# Designing a minibinder for a YbjN domain-containing protein

The target is a YbjN domain-containing protein from Actinomycetes, possibly a single domain of it, and the binder has 85 residues.

Target: MNVPYLVPEDEETPYPADFERVVSAVRSMGYALDVIESGRAAGAIFDDIPFLVSFDAAGRFLSIRAVWDTGMEPASAESALFATADNWNREKYFPTVYTAVSPEGKLGVYADFVVDTEAGLSDVQLRDAISSGISTGIAAIRYVKESASETLGWAVTGSDEH

Starting binder: SDKDRKLWIALLLWDVSVEKLRANGFSDDQAKRIARALNRAAKKMGDNFNFKTFYDILEGVTAAAKGEDLDDDEIEEVVEAAAAR

The predicted pose of the binder on its target:
């Protein structure tokens, strides 16, 4: 948000949620971020799981997206991992879990927590959204990795043991 | 790490590409195929990568492919031509 705004004294009063405010909130909670494109997106690692924290082009929808690039060929694993994602989505409100061909051409798994910021967010709302996006994203990716281990014989490559 | 940063860039470029192409009337399938080719082109830039150059390529590809129903080989040709500029 390039338009100036007043910051309320009260933590529960909503005000505009721009990228700089989100970055500041994440850092104030003790997390490190790598800004990928100013005003748009930052990467982070939470519990050894990569996340992309980003806004859409309009700056309205904040996405906290956990990522697992499986390295598997889609033809080999997509049906099983799609079914796992579907089971999660049937039982959980957040995050939305889906499979897709990754930018590298392999099977990717994504857990996407999206907040509509059109009406702004209070400081409490923003911290809760960040905390929920991180914790539920971690839970979702771990759930899918566990299922892959059981159904596909997927071996942990060392990243999850830390 | 360098691997993590490459992952995040690739995801962002995907999002930006699909958003722009869909906004310009491309079908979901066409937008995603073109976005994958654009990501490959960005990877080929290596240390020469920067967002301005990528956005210029995306603009050129959007203009060149608009109104077409390209196969993967045709898409690669359009992307390579835009990247060569």
């Amino acid at each position: 948000m390039n338009v100036p705004y007043l910051v309320p004294e009260d933590e529960e009063t909503p005000y505009p949620a721009d990228f700089e405010r989100v970055v500041s909130a994440v850092r104030s909670m003790g997390y490190a971020l790598d800004v990928i494109e100013s005003g748009r997106a930052a990467g982070a690692i939470f519990d050894d799981i990569p996340f992309l924290v980003s806004f859409d082009a309009a700056g309205r929808f904040l996405s906290i997206r956990a990522v697992w690039d499986t390295g598997m060929e889609p033809a080999s694993a997509e049906s099983a991992l799609f079914a796992t994602a579907d089971n999660w989505n049937r039982e959980k409100y957040f995050p939305t879990v889906y499979t897709a061909v990754s930018p590298e051409g392999k099977l990717g798994v994504y857990a996407d927590f999206v907040v509509d910021t059109e009406a702004g967010l209070s400081d409490v709302q923003l911290r809760d959204a960040i905390s929920s996006g991180i914790s539920t994203g971690i839970a979702a990716i771990r759930y899918v990795k566990e299922s892959a281990s059981e159904t596909l014989g997927w071996a942990v490559t060392g990243s999850d043991e830390h | 790490s360098d691997k993590d940063r490459k992952l995040w860039i690739a995801l962002l470029l995907w999002d930006v590409s699909v958003e722009k192409l869909r906004a310009n009337g491309f079908s979901d399938d066409q937008a995603k195929r073109i976005a994958r080719a654009l990501n490959r082109a960005a990877k080929k830039m290596g240390d020469n990568f920067n967002f301005k150059t990528f956005y210029d390529i995306l603009e050129g590809v959007t203009a060149a492919a608009k109104g077409e129903d390209l196969d993967d080989d045709e898409i690669e040709e359009v992307v390579e031509a835009a990247a060569a500029r």

The binder's first helix lies across the target's strands. Trp8 nestles among target Ile36, Gly43, Ala44, Ile45 and Leu52, while Arg5, Asp15 and Glu19 form salt bridges with target Asp34, Arg65 and Arg40, respectively. The second helix reaches the target's Pro103–Glu104 loop, and the third meets target Ile36 and Glu37.

All structures and effects here are computed predictions of the interface, not measurements. Each step modifies the baseline, the best design so far. Residues belong to the binder unless marked as the target's.

## Step 1: Trp8 to Tyr, Asp15 to Trp

Problem: What happens with tyrosine in place of Trp8 and tryptophan in place of Asp15?

Solution: The predicted loss is large. No reliable pose emerges, so new contacts are unknown. Removing the charge that pairs with target Arg65 may hurt, as may reshaping the central ring.

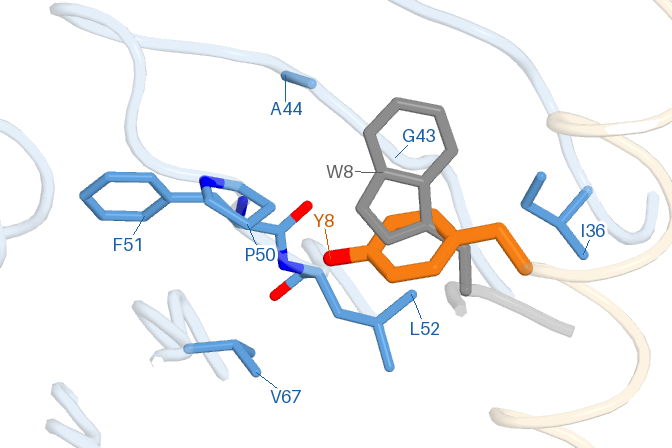
Tyrosine in place of Trp8, overlaid on the earlier pose near target Ile36 and Leu52, with the old side chain gray, the new orange and target residues blue. The close-ups each come from a single predicted structure, whose polar contacts are dashed; the text counts only contacts that most of the models share.

## Step 2: Leu11 to His, Trp14 to Tyr

Problem: How does the design fare with histidine in place of Leu11 and tyrosine in place of Trp14?

Solution: Predicted affinity is higher, and this becomes the baseline. On the first helix, His11 keeps leucine's contacts with target Val67 and Pro103, and its polar ring adds a hydrogen bond to target Tyr110. Tyr14 rests against target Pro103, which tryptophan only grazed. Either substitution could explain the gain.

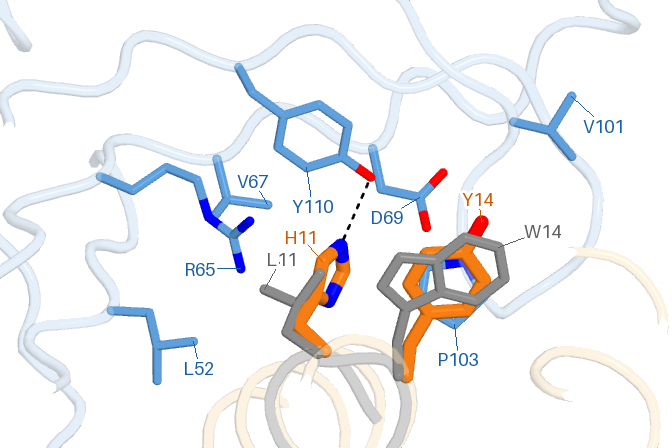
His11 and Tyr14 with target Val67, Pro103 and Tyr110.

## Step 3: Ala10 to Leu, Asp15 to Glu, Lys43 to Glu

Problem: What follows from leucine in place of Ala10 and glutamate in place of both Asp15 and Lys43?

Solution: The predicted effect is strongly negative. Leu10 still touches target Pro103 and Glu15 still pairs with target Arg65, but reversing the charge at 43 removes the salt bridge to target Glu104, a plausible cost. Leu12 and Arg36 also lose contact with target Ile36 and Val101, respectively.

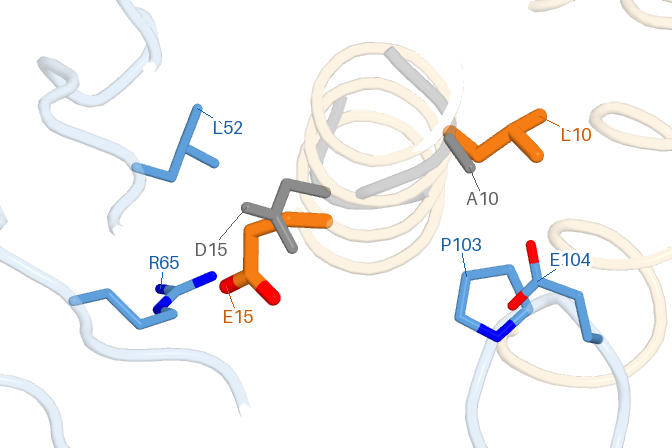
Leu10 and Glu15 with target Arg65 and Pro103.

## Step 4: Asp15 to Glu, Arg36 to Tyr, Tyr55 to Trp

Problem: What about glutamate in place of Asp15, tyrosine in place of Arg36 and tryptophan in place of Tyr55?

Solution: This is a far poorer predicted binder. The bridge to target Arg65 survives, and position 36 on the second helix trades target Val101 for Pro103. On the third helix, Trp55 lacks tyrosine's hydroxyl and loses the hydrogen bond to target Glu37. Arg5 and Leu12 slip off target Ile36, suggesting a disturbed fit.

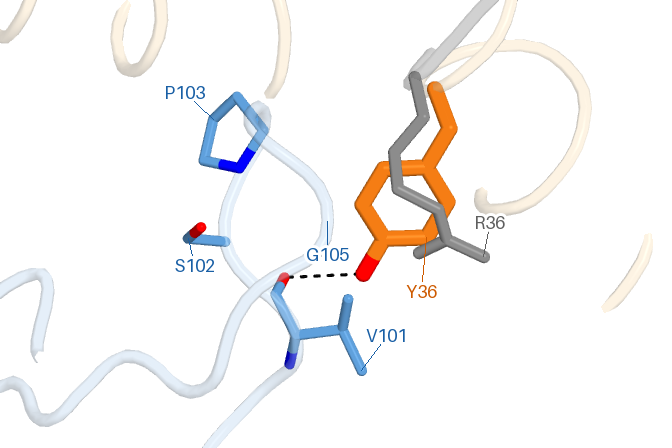
Tyr36 with target Val101 and Pro103.

## Step 5: Leu12 to Thr, Arg36 to Lys, Tyr55 to Phe

Problem: What comes of threonine in place of Leu12, lysine in place of Arg36 and phenylalanine in place of Tyr55?

Solution: Predicted affinity is much lower, and the placement is uncertain. Threonine offers less hydrophobic surface to target Ile36 and Ala41, and phenylalanine cannot hydrogen-bond to target Glu37. Both may contribute.

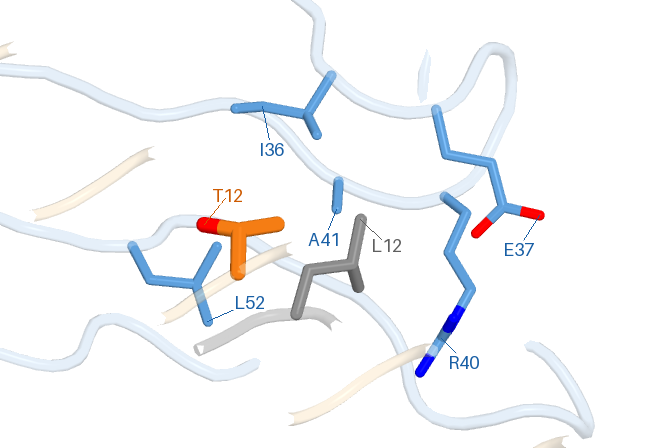
Thr12 with target Ile36 and Ala41.

## Step 6: Ala10 to His, Val16 to Phe, Glu19 to Tyr

Problem: How do histidine in place of Ala10, phenylalanine in place of Val16 and tyrosine in place of Glu19 perform?

Solution: They bring a large predicted loss, with no dependable pose. Val16 only brushed target Arg40, but Glu19 paired with it and hydrogen-bonded to the backbone of target Ala57. Losing that charge or crowding the helix face with rings could be responsible.

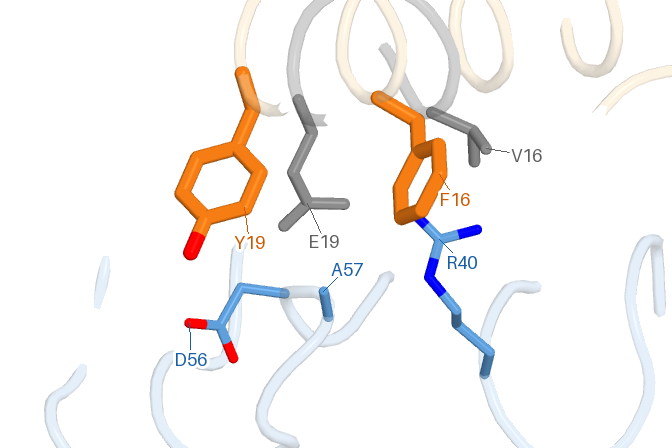
Phe16 and Tyr19 with target Arg40, Asp56 and Ala57.

## Step 7: Ala10 to Ser, Glu19 to Arg, Phe51 to Ile

Problem: What results from serine in place of Ala10, arginine in place of Glu19 and isoleucine in place of Phe51?

Solution: Predicted affinity falls sharply. Arg19 loses target Ala57 and sets a positive charge beside target Arg40, probably turning attraction into repulsion. Ser10 only skims target Pro103, and Ile51 keeps target Ile36 but loses Glu37.

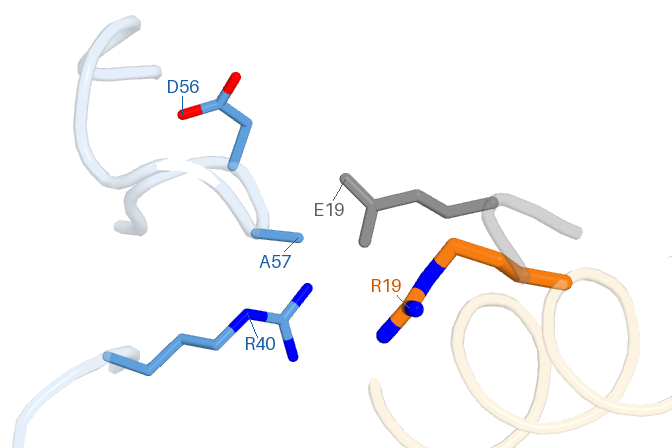
Arg19 with target Arg40, Asp56 and Ala57.

## Step 8: Ala10 to Val, Phe51 to Leu

Problem: What is the effect of valine in place of Ala10 and leucine in place of Phe51?

Solution: The predicted effect is negative. Val10 stays against target Pro103, and Asn39 gains a hydrogen bond to that proline's backbone. However, Leu51 hardly reaches target Ile36 and loses target Glu37, so the flat ring may fit better.

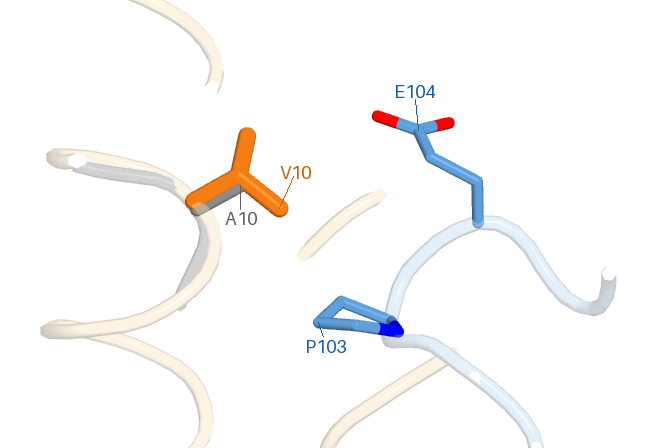
Val10 with target Pro103 and Glu104.

## Step 9: Trp8 to Ser, His11 to Met, Leu12 to Gln

Problem: What happens with serine in place of Trp8, methionine in place of His11 and glutamine in place of Leu12?

Solution: A large predicted loss follows, without a trustworthy pose. Together the substitutions strip hydrophobic bulk from around target Ile36 and remove the ring that bonded to target Tyr110, probably undermining the interface's center.

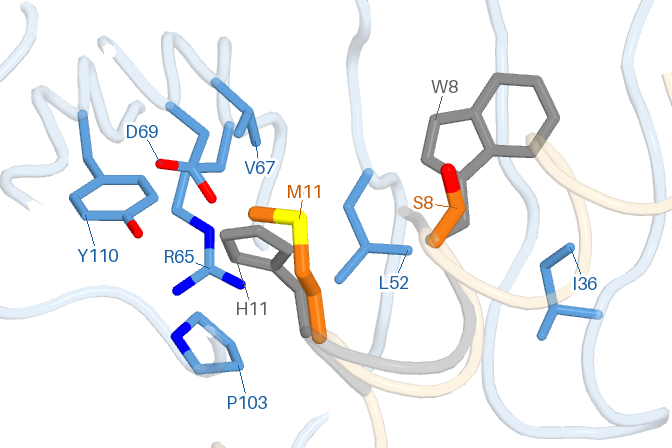
Ser8 and Met11, overlaid on the earlier pose, with target Ile36, Val67 and Tyr110.

## Step 10: Ala10 to Val, Leu12 to Phe

Problem: How do valine in place of Ala10 and phenylalanine in place of Leu12 fare?

Solution: The variant is a poorer predicted binder. Val10 retains target Pro103, while Phe12 keeps target Ile36 and Ala41 and adds Glu37 and Arg40. The contacts do not explain the loss, and valine, shared with step 8, remains a suspect.

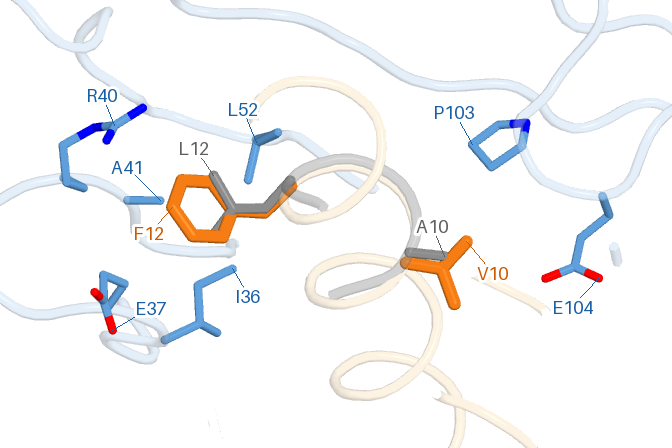
Val10 and Phe12 with target Ile36, Arg40 and Pro103.

## Step 11: Tyr14 to Ser, Phe51 to Arg

Problem: What do serine in place of Tyr14 and arginine in place of Phe51 do?

Solution: Predicted affinity is far lower, and no convincing pose forms. The rings that covered target Pro103 and Ile36 give way to polar groups, which likely suit those nonpolar surfaces less well.

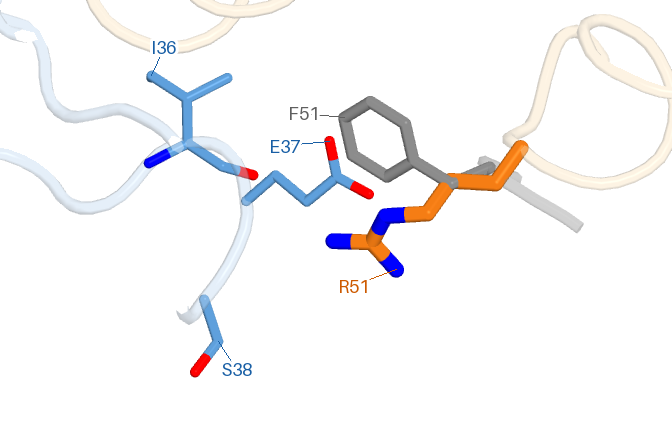
Arg51, overlaid on the earlier pose, with target Ile36 and Glu37.

## Step 12: Asp4 to Glu, Trp8 to Gln, Ala10 to Arg

Problem: What about glutamate in place of Asp4, glutamine in place of Trp8 and arginine in place of Ala10?

Solution: Predicted affinity is about unchanged, so the baseline stays. Glu4 still touches target Ile45. Gln8 gives up most of tryptophan's packing but hydrogen-bonds to the backbone of target Ala44 and Phe51. Arg10 trades target Pro103 for a salt bridge to Glu104. These polar bonds may offset the lost packing.

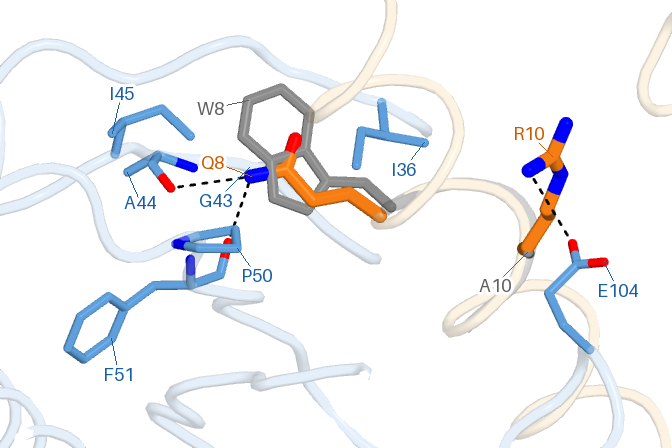
Gln8 and Arg10 with target Ala44, Phe51 and Glu104.

## Step 13: Asp15 to Asn, Lys43 to Arg, Phe51 to Trp

Problem: What comes of asparagine in place of Asp15, arginine in place of Lys43 and tryptophan in place of Phe51?

Solution: The result is a predicted loss. Neutral Asn15 forfeits the salt bridge to target Arg65, a likely cost, and Leu7 leaves target Val67. Arg43 keeps the bridge to target Glu104. Trp51 exchanges packing on target Ile36 for a backbone hydrogen bond, and His11 gains a bond to target Asp69.

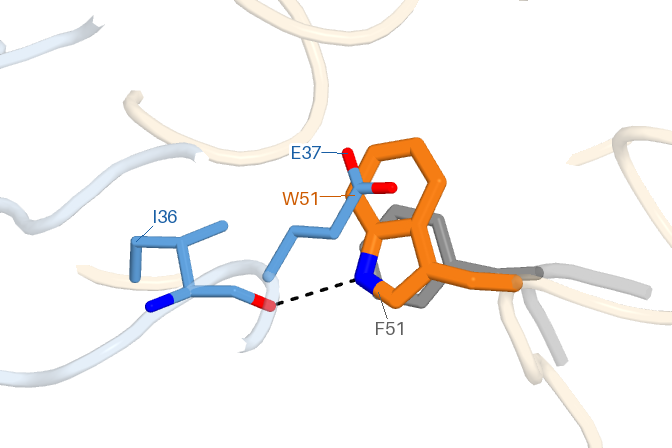
Trp51 with target Ile36 and Glu37.

## Step 14: Asp4 to Met, Trp8 to Phe, Glu59 to Asp

Problem: What follows from methionine in place of Asp4, phenylalanine in place of Trp8 and aspartate in place of Glu59?

Solution: This is a better predicted binder and becomes the baseline. Met4 extends from target Ile45 to Pro50. Phe8 loses target Asp34, Ile45 and tryptophan's backbone hydrogen bond, but keeps the rest of the pocket and packs against target Pro50 and Phe51. Position 59 makes no lasting contact either way. A closer hydrophobic match may explain the gain, though no substitution is isolated.

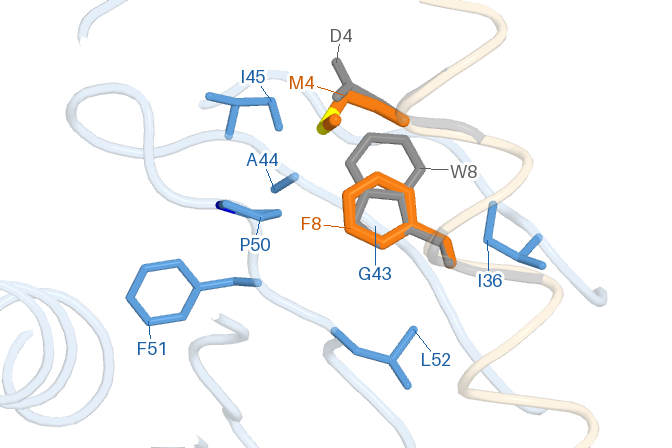
Met4 and Phe8 with target Ile36, Ile45, Pro50 and Leu52.

## Step 15: Leu7 to Phe, Ala10 to Ser, Arg36 to Ile

Problem: How do phenylalanine in place of Leu7, serine in place of Ala10 and isoleucine in place of Arg36 perform?

Solution: The predicted effect is roughly neutral, and the baseline stands. Phe7 spreads from target Val67 to Pro50 and Asp69, while Ser10 and Ile36 loosen on target Pro103 and Val101, respectively, and Phe8 loses target Phe51. The changes may cancel.

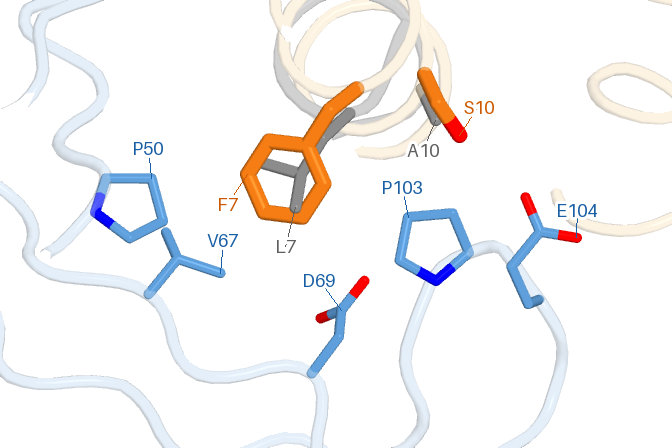
Phe7 and Ser10 with target Pro50, Val67, Asp69 and Pro103.

## The resulting design

The best design comes from step 14 and carries Met4, Phe8, His11, Tyr14 and Asp59. Its interface is modelled confidently, and its predicted affinity is higher than the starting design's.

Final binder: SDKMRKLFIAHLLYDVSVEKLRANGFSDDQAKRIARALNRAAKKMGDNFNFKTFYDILDGVTAAAKGEDLDDDEIEEVVEAAAAR

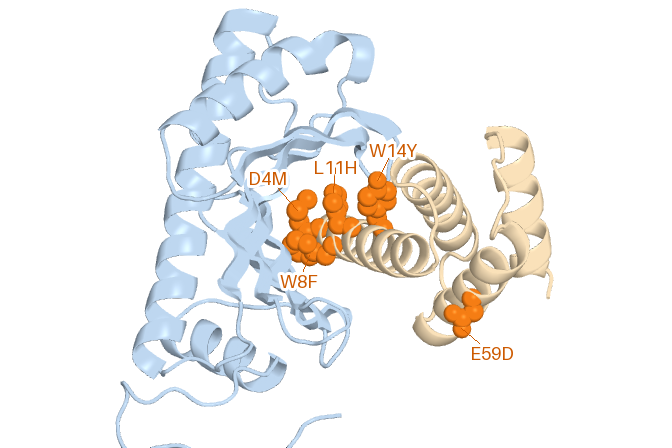
The final complex, with the target pale blue, the binder pale orange and changed side chains as orange spheres.

## What this target wants

The predictions favor a first helix with hydrophobic Met4, Phe8 and Leu12 over target Ile36, Ile45, Pro50 and Leu52, although glutamine at 8 is tolerated in one combination. They also favor a hydrogen-bonding histidine at 11 for target Tyr110 and a tyrosine ring at 14 for target Pro103.

Around this center, they favor Asp15 and Glu19 opposite target Arg65 and Arg40, and a positive charge at 43 opposite target Glu104. On the third helix, they favor Phe51 against target Ile36 and Tyr55 bonded to target Glu37.

Because substitutions come in groups, individual preferences remain inferences. The predictions argue against removing or reversing those paired charges, replacing Leu12, Phe51 or Tyr55, and assuming that more contact means a better design.